Designing a minibinder against a DjlA co-chaperone domain

The binder covered a mostly helical surface on the Co-chaperone DjlA N-terminal domain-containing protein from Donghicola, where nonpolar side chains lay among acidic and basic ones.

Target sequence: MFASLKTLFAAPADAAPTYDSRTAVAALLVRAAKSEGTYSYDEIRAIDRSLARHFGLNVIEAMKLRAEGEKLERAEIDPQSMITAIRDALDPEERFGVLSGLWEVVLTSDTRTRGLDELLNSARRGFGIRRAESQIAREHALASM

Starting binder, a 63-residue minibinder: DESLDEYVAKFIRKARSDNPRERNQYRKYFRDYGPEILEEARKEGVPPELLEEFERVYREVLR

All structures and effects on binding here were computed, so they are presumably sensible estimates but not measurements. Each design was made from the best one so far, the incumbent, and compared with it. Mutations always refer to the binder.

The first design was F11Y+D32A. Phe11 had rested on the target's Met63, while Asp32 had hydrogen-bonded to its Tyr41 and formed a salt bridge with its Arg45. The pair was predicted to be harmful, and no reliable pose emerged. Alanine cannot make those polar bonds, though the added hydroxyl at position 11 may also have mattered.

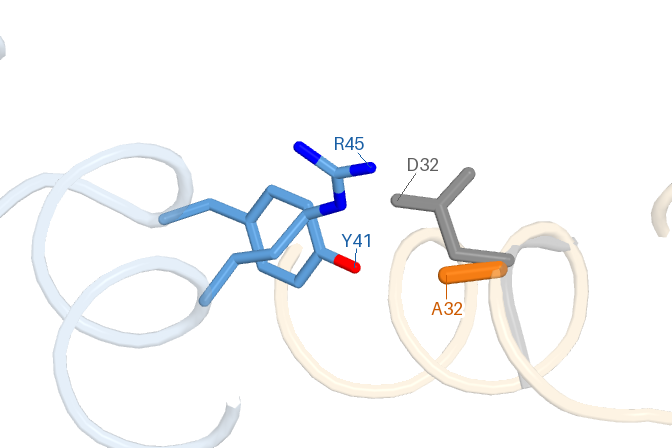
D32A laid onto the incumbent's pose near target Tyr41 and Arg45, with the old side chain gray, the new one orange and target residues blue. The close-ups each come from a single predicted structure, whose polar contacts are dashed; the text goes by what most predictions agree on, which may be fewer bonds.

E2R+D32S changed the same aspartate along with Glu2, a loop residue with a backbone hydrogen bond to target Lys64. This design was expected to be a weaker binder and could not be placed with confidence. Serine may have been too short to replace aspartate, or arginine unwelcome near a lysine.

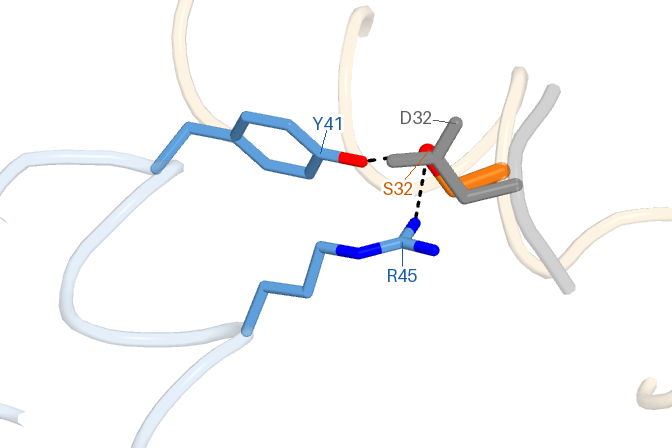
D32S with target Tyr41 and Arg45.

Y29G+I37W altered the second helix. Tyr29 had contacted target Tyr41, Ile44 and Met63 and hydrogen-bonded to Asp48 and Arg66; Ile37 had lain against target Ile60 and Met63. The mutations were predicted to be harmful, leaving the pose uncertain. Glycine removes the side chain and destabilizes helices, while tryptophan might have crowded its neighbors.

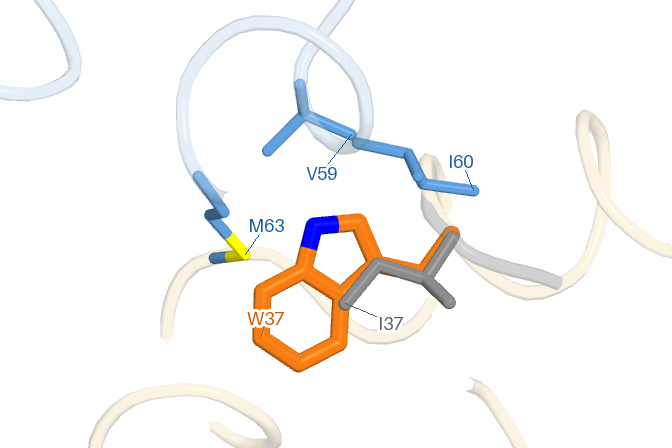
I37W laid onto the incumbent's pose near target Val59, Ile60 and Met63.

In K28R+I37V, Lys28, which leaned on target Tyr41, became arginine, and Ile37 lost one carbon. A weaker binder was expected, with no dependable pose. Valine may have reached the target's nonpolar patch less well, but the mutations were not separated.

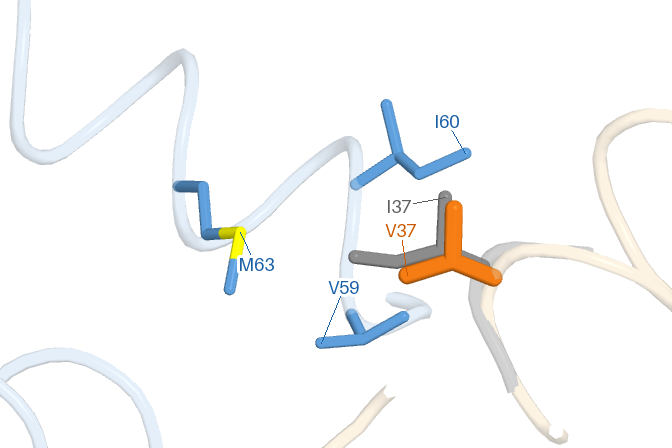
I37V laid onto the incumbent's pose near target Val59, Ile60 and Met63.

Y7V+R21E replaced Tyr7, which sat on the first helix against target Ile60, Met63 and Lys64, and Arg21, which grazed target Thr38 and Tyr39. The combination was predicted to be harmful and gave no trustworthy pose. Short, branched valine perhaps filled the space poorly, although the charge reversal could also have contributed.

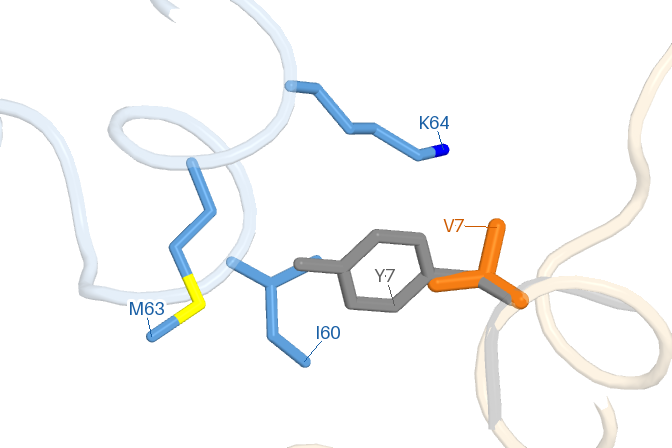
Y7V laid onto the incumbent's pose near target Ile60, Met63 and Lys64.

Y7L+Y33F revisited Tyr7 and removed the hydroxyl from Tyr33, whose ring lay on target Arg45, Val59 and Met63. These mutations were predicted to be harmless, without any clear gain. Leu7 kept target Ile60 and Phe33 kept target Arg45 and Val59, so the remaining packing apparently sufficed. The starting design stayed the incumbent.

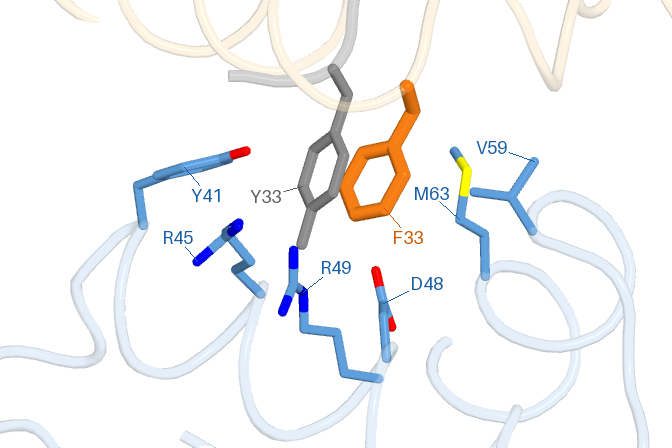
Y33F with target Tyr41, Arg45, Asp48, Arg49, Val59 and Met63.

D1S+Q25V changed Asp1, which had no lasting contact with the target, and Gln25, which brushed its Tyr39, Tyr41 and Ile44. The pair was predicted to be helpful and was carried forward. Ser1 still made no stable contact and Val25 only skimmed target Tyr41, so the contacts did not explain the gain.

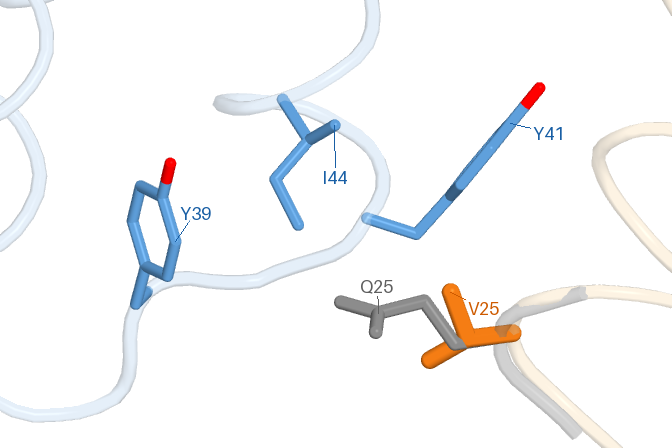
Q25V with target Tyr39, Tyr41 and Ile44.

Next came K28R+D32W. Both old residues had packed against and hydrogen-bonded to target Tyr41, and Asp32 had also paired with target Arg45. The result was expected to be a stronger binder and became the incumbent. Arg28 stayed on Tyr41, while Trp32 covered Tyr41 and Arg45. The binder's Tyr33 gained a hydrogen bond to target Asp48, though its Tyr29 left target Tyr41. An indole suits aromatic and arginine neighbors, which plausibly made up for the lost salt bridge.

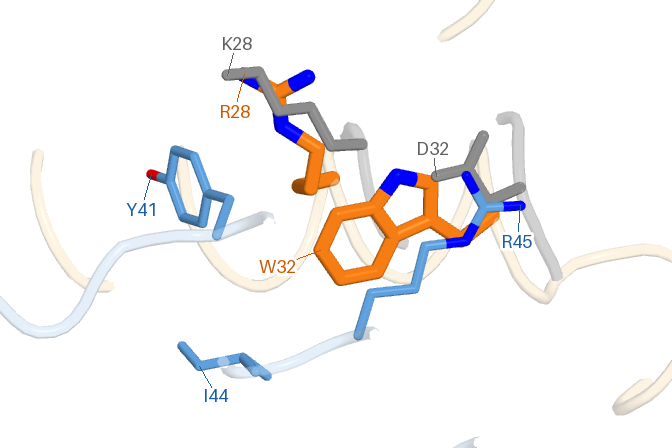
D32W and K28R with target Tyr41, Ile44 and Arg45.

R28E+E36K reversed the charges of Arg28, on target Tyr41, and Glu36, on target Val59. It was predicted to be very harmful, and no convincing pose was found. Neither residue had a salt bridge with the target to lose, so the cause was unclear; glutamate may have suited the tyrosine ring less than arginine did.

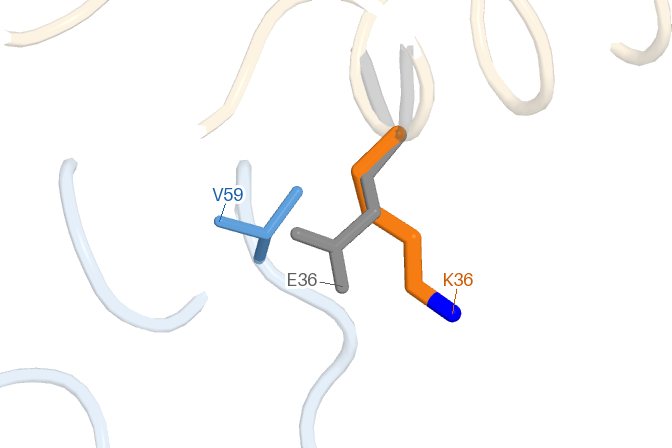
E36K laid onto the incumbent's pose near target Val59.

Y7F+E40Q was chemically conservative. Tyr7 had touched target Ile60 and Lys64, and Glu40 had touched target Ile60 and hydrogen-bonded to target Asn58. This design was expected to be a much stronger binder, and it replaced the incumbent. Phe7 kept the same partners, while Gln40 kept only Ile60. Shedding a hydroxyl and a charge may have made it cheaper to bury that isoleucine, but the contacts alone did not account for so large a gain.

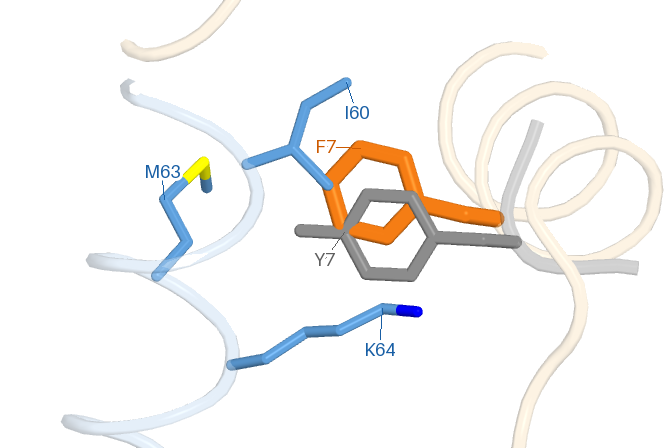
Y7F with target Ile60, Met63 and Lys64.

F7L+Y58H exchanged that phenylalanine, on target Ile60 and Lys64, and the binder's Tyr58, a third-helix residue with no persistent target contact. Together they were predicted to be very harmful, and the binder had no settled pose. Since Leu7 had been tolerated earlier, histidine may have disturbed the binder's own fold, although the two effects could not be separated.

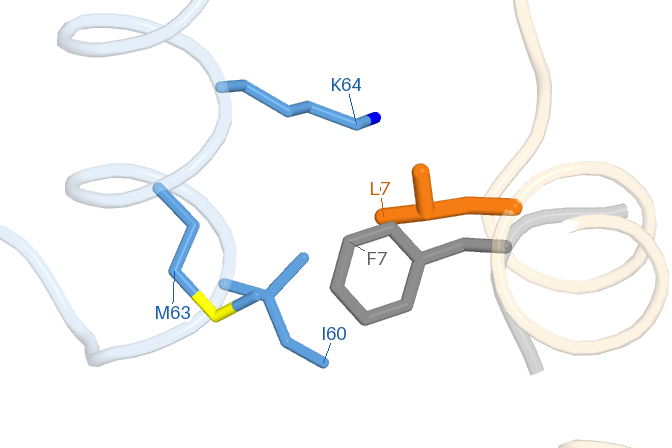
F7L with target Ile60, Met63 and Lys64.

In E2V+F7L+Y29L, Glu2 had been bonded through the backbone to target Lys64, Phe7 had lain on target Ile60 and Lys64, and Tyr29 had touched target Met63 and hydrogen-bonded to target Arg66. The trio was predicted to be helpful and was kept. The pose shifted. Val2 settled against target Ala67, Glu68 and Lys71, with a backbone hydrogen bond to Glu68; Leu7 moved to target Met63, and Leu29 to target Tyr41 and Ile44. The binder's Glu6 and Lys10 formed salt bridges with target Lys71 and Glu70, respectively, although Lys10 also approached the like-charged target Arg66. The new contacts probably outweighed some lost packing on target Ile60 and Tyr41, with no single mutation owning the gain.

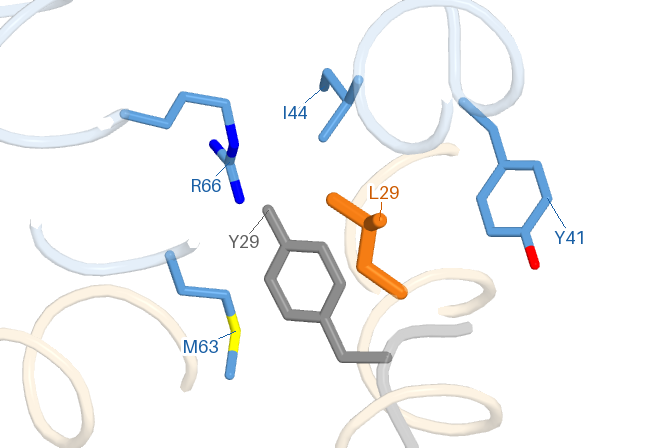
Y29L with target Tyr41, Ile44, Met63 and Arg66.

S3T+K14R changed Ser3, in glancing contact with target Lys64, and Lys14, which had no regular partner on the target. Predicted to be harmless but no improvement, it was not kept. Thr3 behaved like serine. Arg14 formed a salt bridge with target Glu70 but neared target Arg74, and the binder's Glu6 lost its bridge to target Lys71, so gains and losses may have canceled.

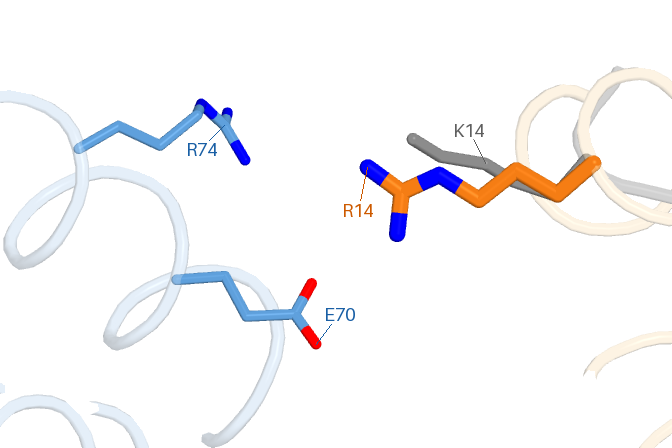
K14R with target Glu70 and Arg74.

S3T+K14R+W32D repeated those mutations and returned Trp32, now resting on target Arg45, to aspartate. Binding was again expected to be about the same, and the incumbent stood. Arg14 made the same contacts as before, Asp32 hydrogen-bonded to target Tyr41, and the binder's Tyr33 lost its hydrogen bond to target Asp48. Comparison with the preceding design suggested that, in this pose, a polar bond from position 32 served about as well as aromatic packing.

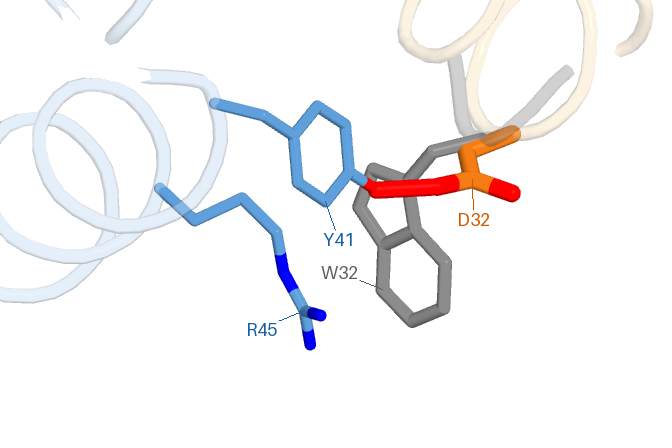
W32D with target Tyr41 and Arg45.

K14R+Y33F paired the same lysine mutation with a change at Tyr33, which by now touched target Arg45, Asp48, Val59 and Met63 and hydrogen-bonded to Asp48. A much weaker binder was expected. Arg14 again bridged to target Glu70, but Phe33 kept only Val59 and Met63, and the binder's Trp32 also left Arg45. Because K14R had been tolerated alongside S3T, Y33F was the likelier cause. Phe33 had been acceptable in the starting pose, where it kept Arg45, and the bond to Asp48 had just been lost without cost, so the wider loss of packing probably mattered more than that bond alone.

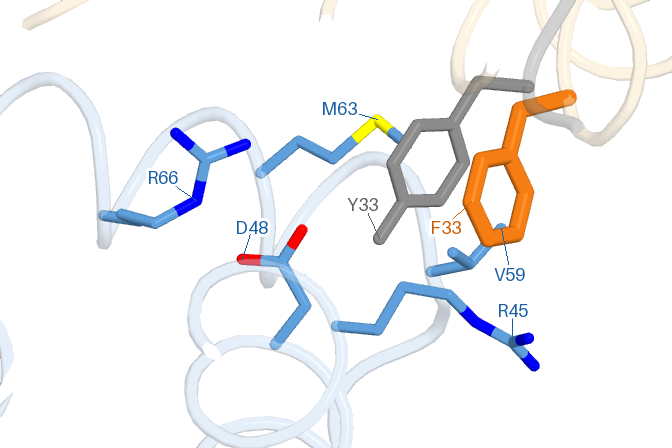
Y33F with target Arg45, Asp48, Val59, Met63 and Arg66.

V2I+L29G enlarged Val2, against target Ala67, Glu68 and Lys71, and stripped the side chain from Leu29, against target Tyr41 and Ile44. The pair was predicted to be very harmful, and its placement was unreliable. Glycine at position 29 again seemed the likelier problem, though it was never tested alone.

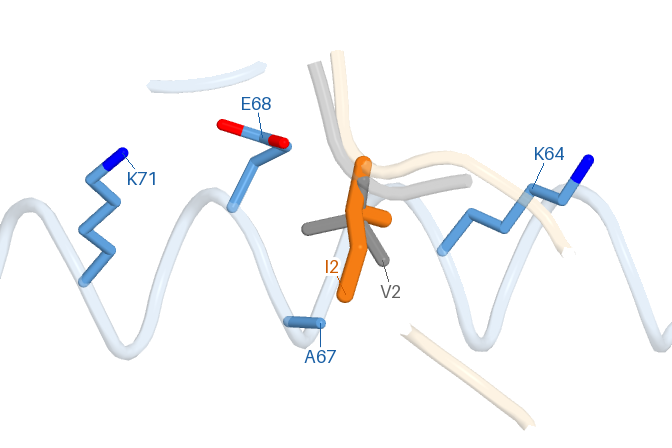
V2I with target Lys64, Ala67, Glu68 and Lys71.

V25F+R28W put aromatic rings in place of Val25, now on target Ser40 and Tyr41, and Arg28, also on Tyr41. This design was expected to be a far weaker binder and yielded no credible pose. Two bulky rings may have overcrowded the space around that tyrosine.

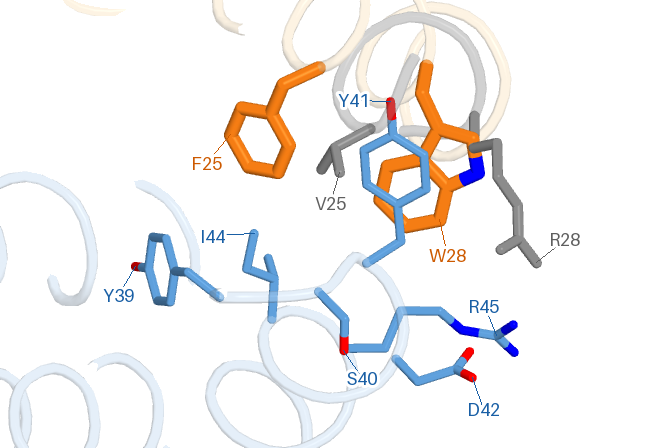
V25F and R28W with target Tyr39, Ser40, Tyr41, Asp42, Ile44 and Arg45.

The best design overall was therefore the one produced by E2V+F7L+Y29L. Relative to the start it carried D1S+E2V+Y7L+Q25V+K28R+Y29L+D32W+E40Q, and it was expected to be a much stronger binder, with a confidently modelled interface.

Final binder sequence: SVSLDELVAKFIRKARSDNPRERNVYRRLFRWYGPEILEQARKEGVPPELLEEFERVYREVLR

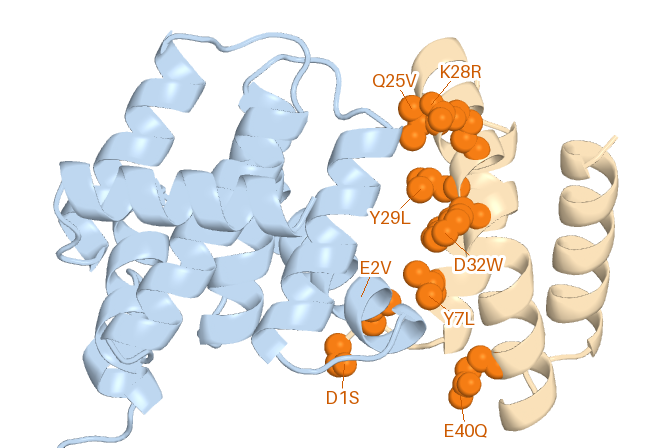
The whole final complex, with the target pale blue, the binder pale orange and side chains that differ from the start as orange spheres.

The predictions favored nonpolar cover over the target's Val59, Ile60 and Met63, supplied by the binder's Leu7, Phe11, Tyr33 and Ile37, with Glu36 and a neutral Gln40 alongside. Position 7 accepted leucine or an aromatic ring, depending on the accompanying mutations. Around target Tyr41 and Ile44, they favored valine at binder position 25, arginine at 28 and leucine at 29. Position 32 accepted tryptophan or aspartate, while position 33 in the final pose appeared to need tyrosine, reaching target Arg45 and Asp48. Near the binder's N-terminus, Val2 packed around target Ala67, and Glu6 and Lys10 complemented target Lys71 and Glu70.

The predictions disfavored designs with glycine at binder position 29, alanine or serine at 32, valine at 7, valine or tryptophan at 37, histidine at 58, reversed charges at 28 and 36, or large rings at both 25 and 28. Each of these came in a combination of mutations, so they are cautions rather than verdicts on single residues.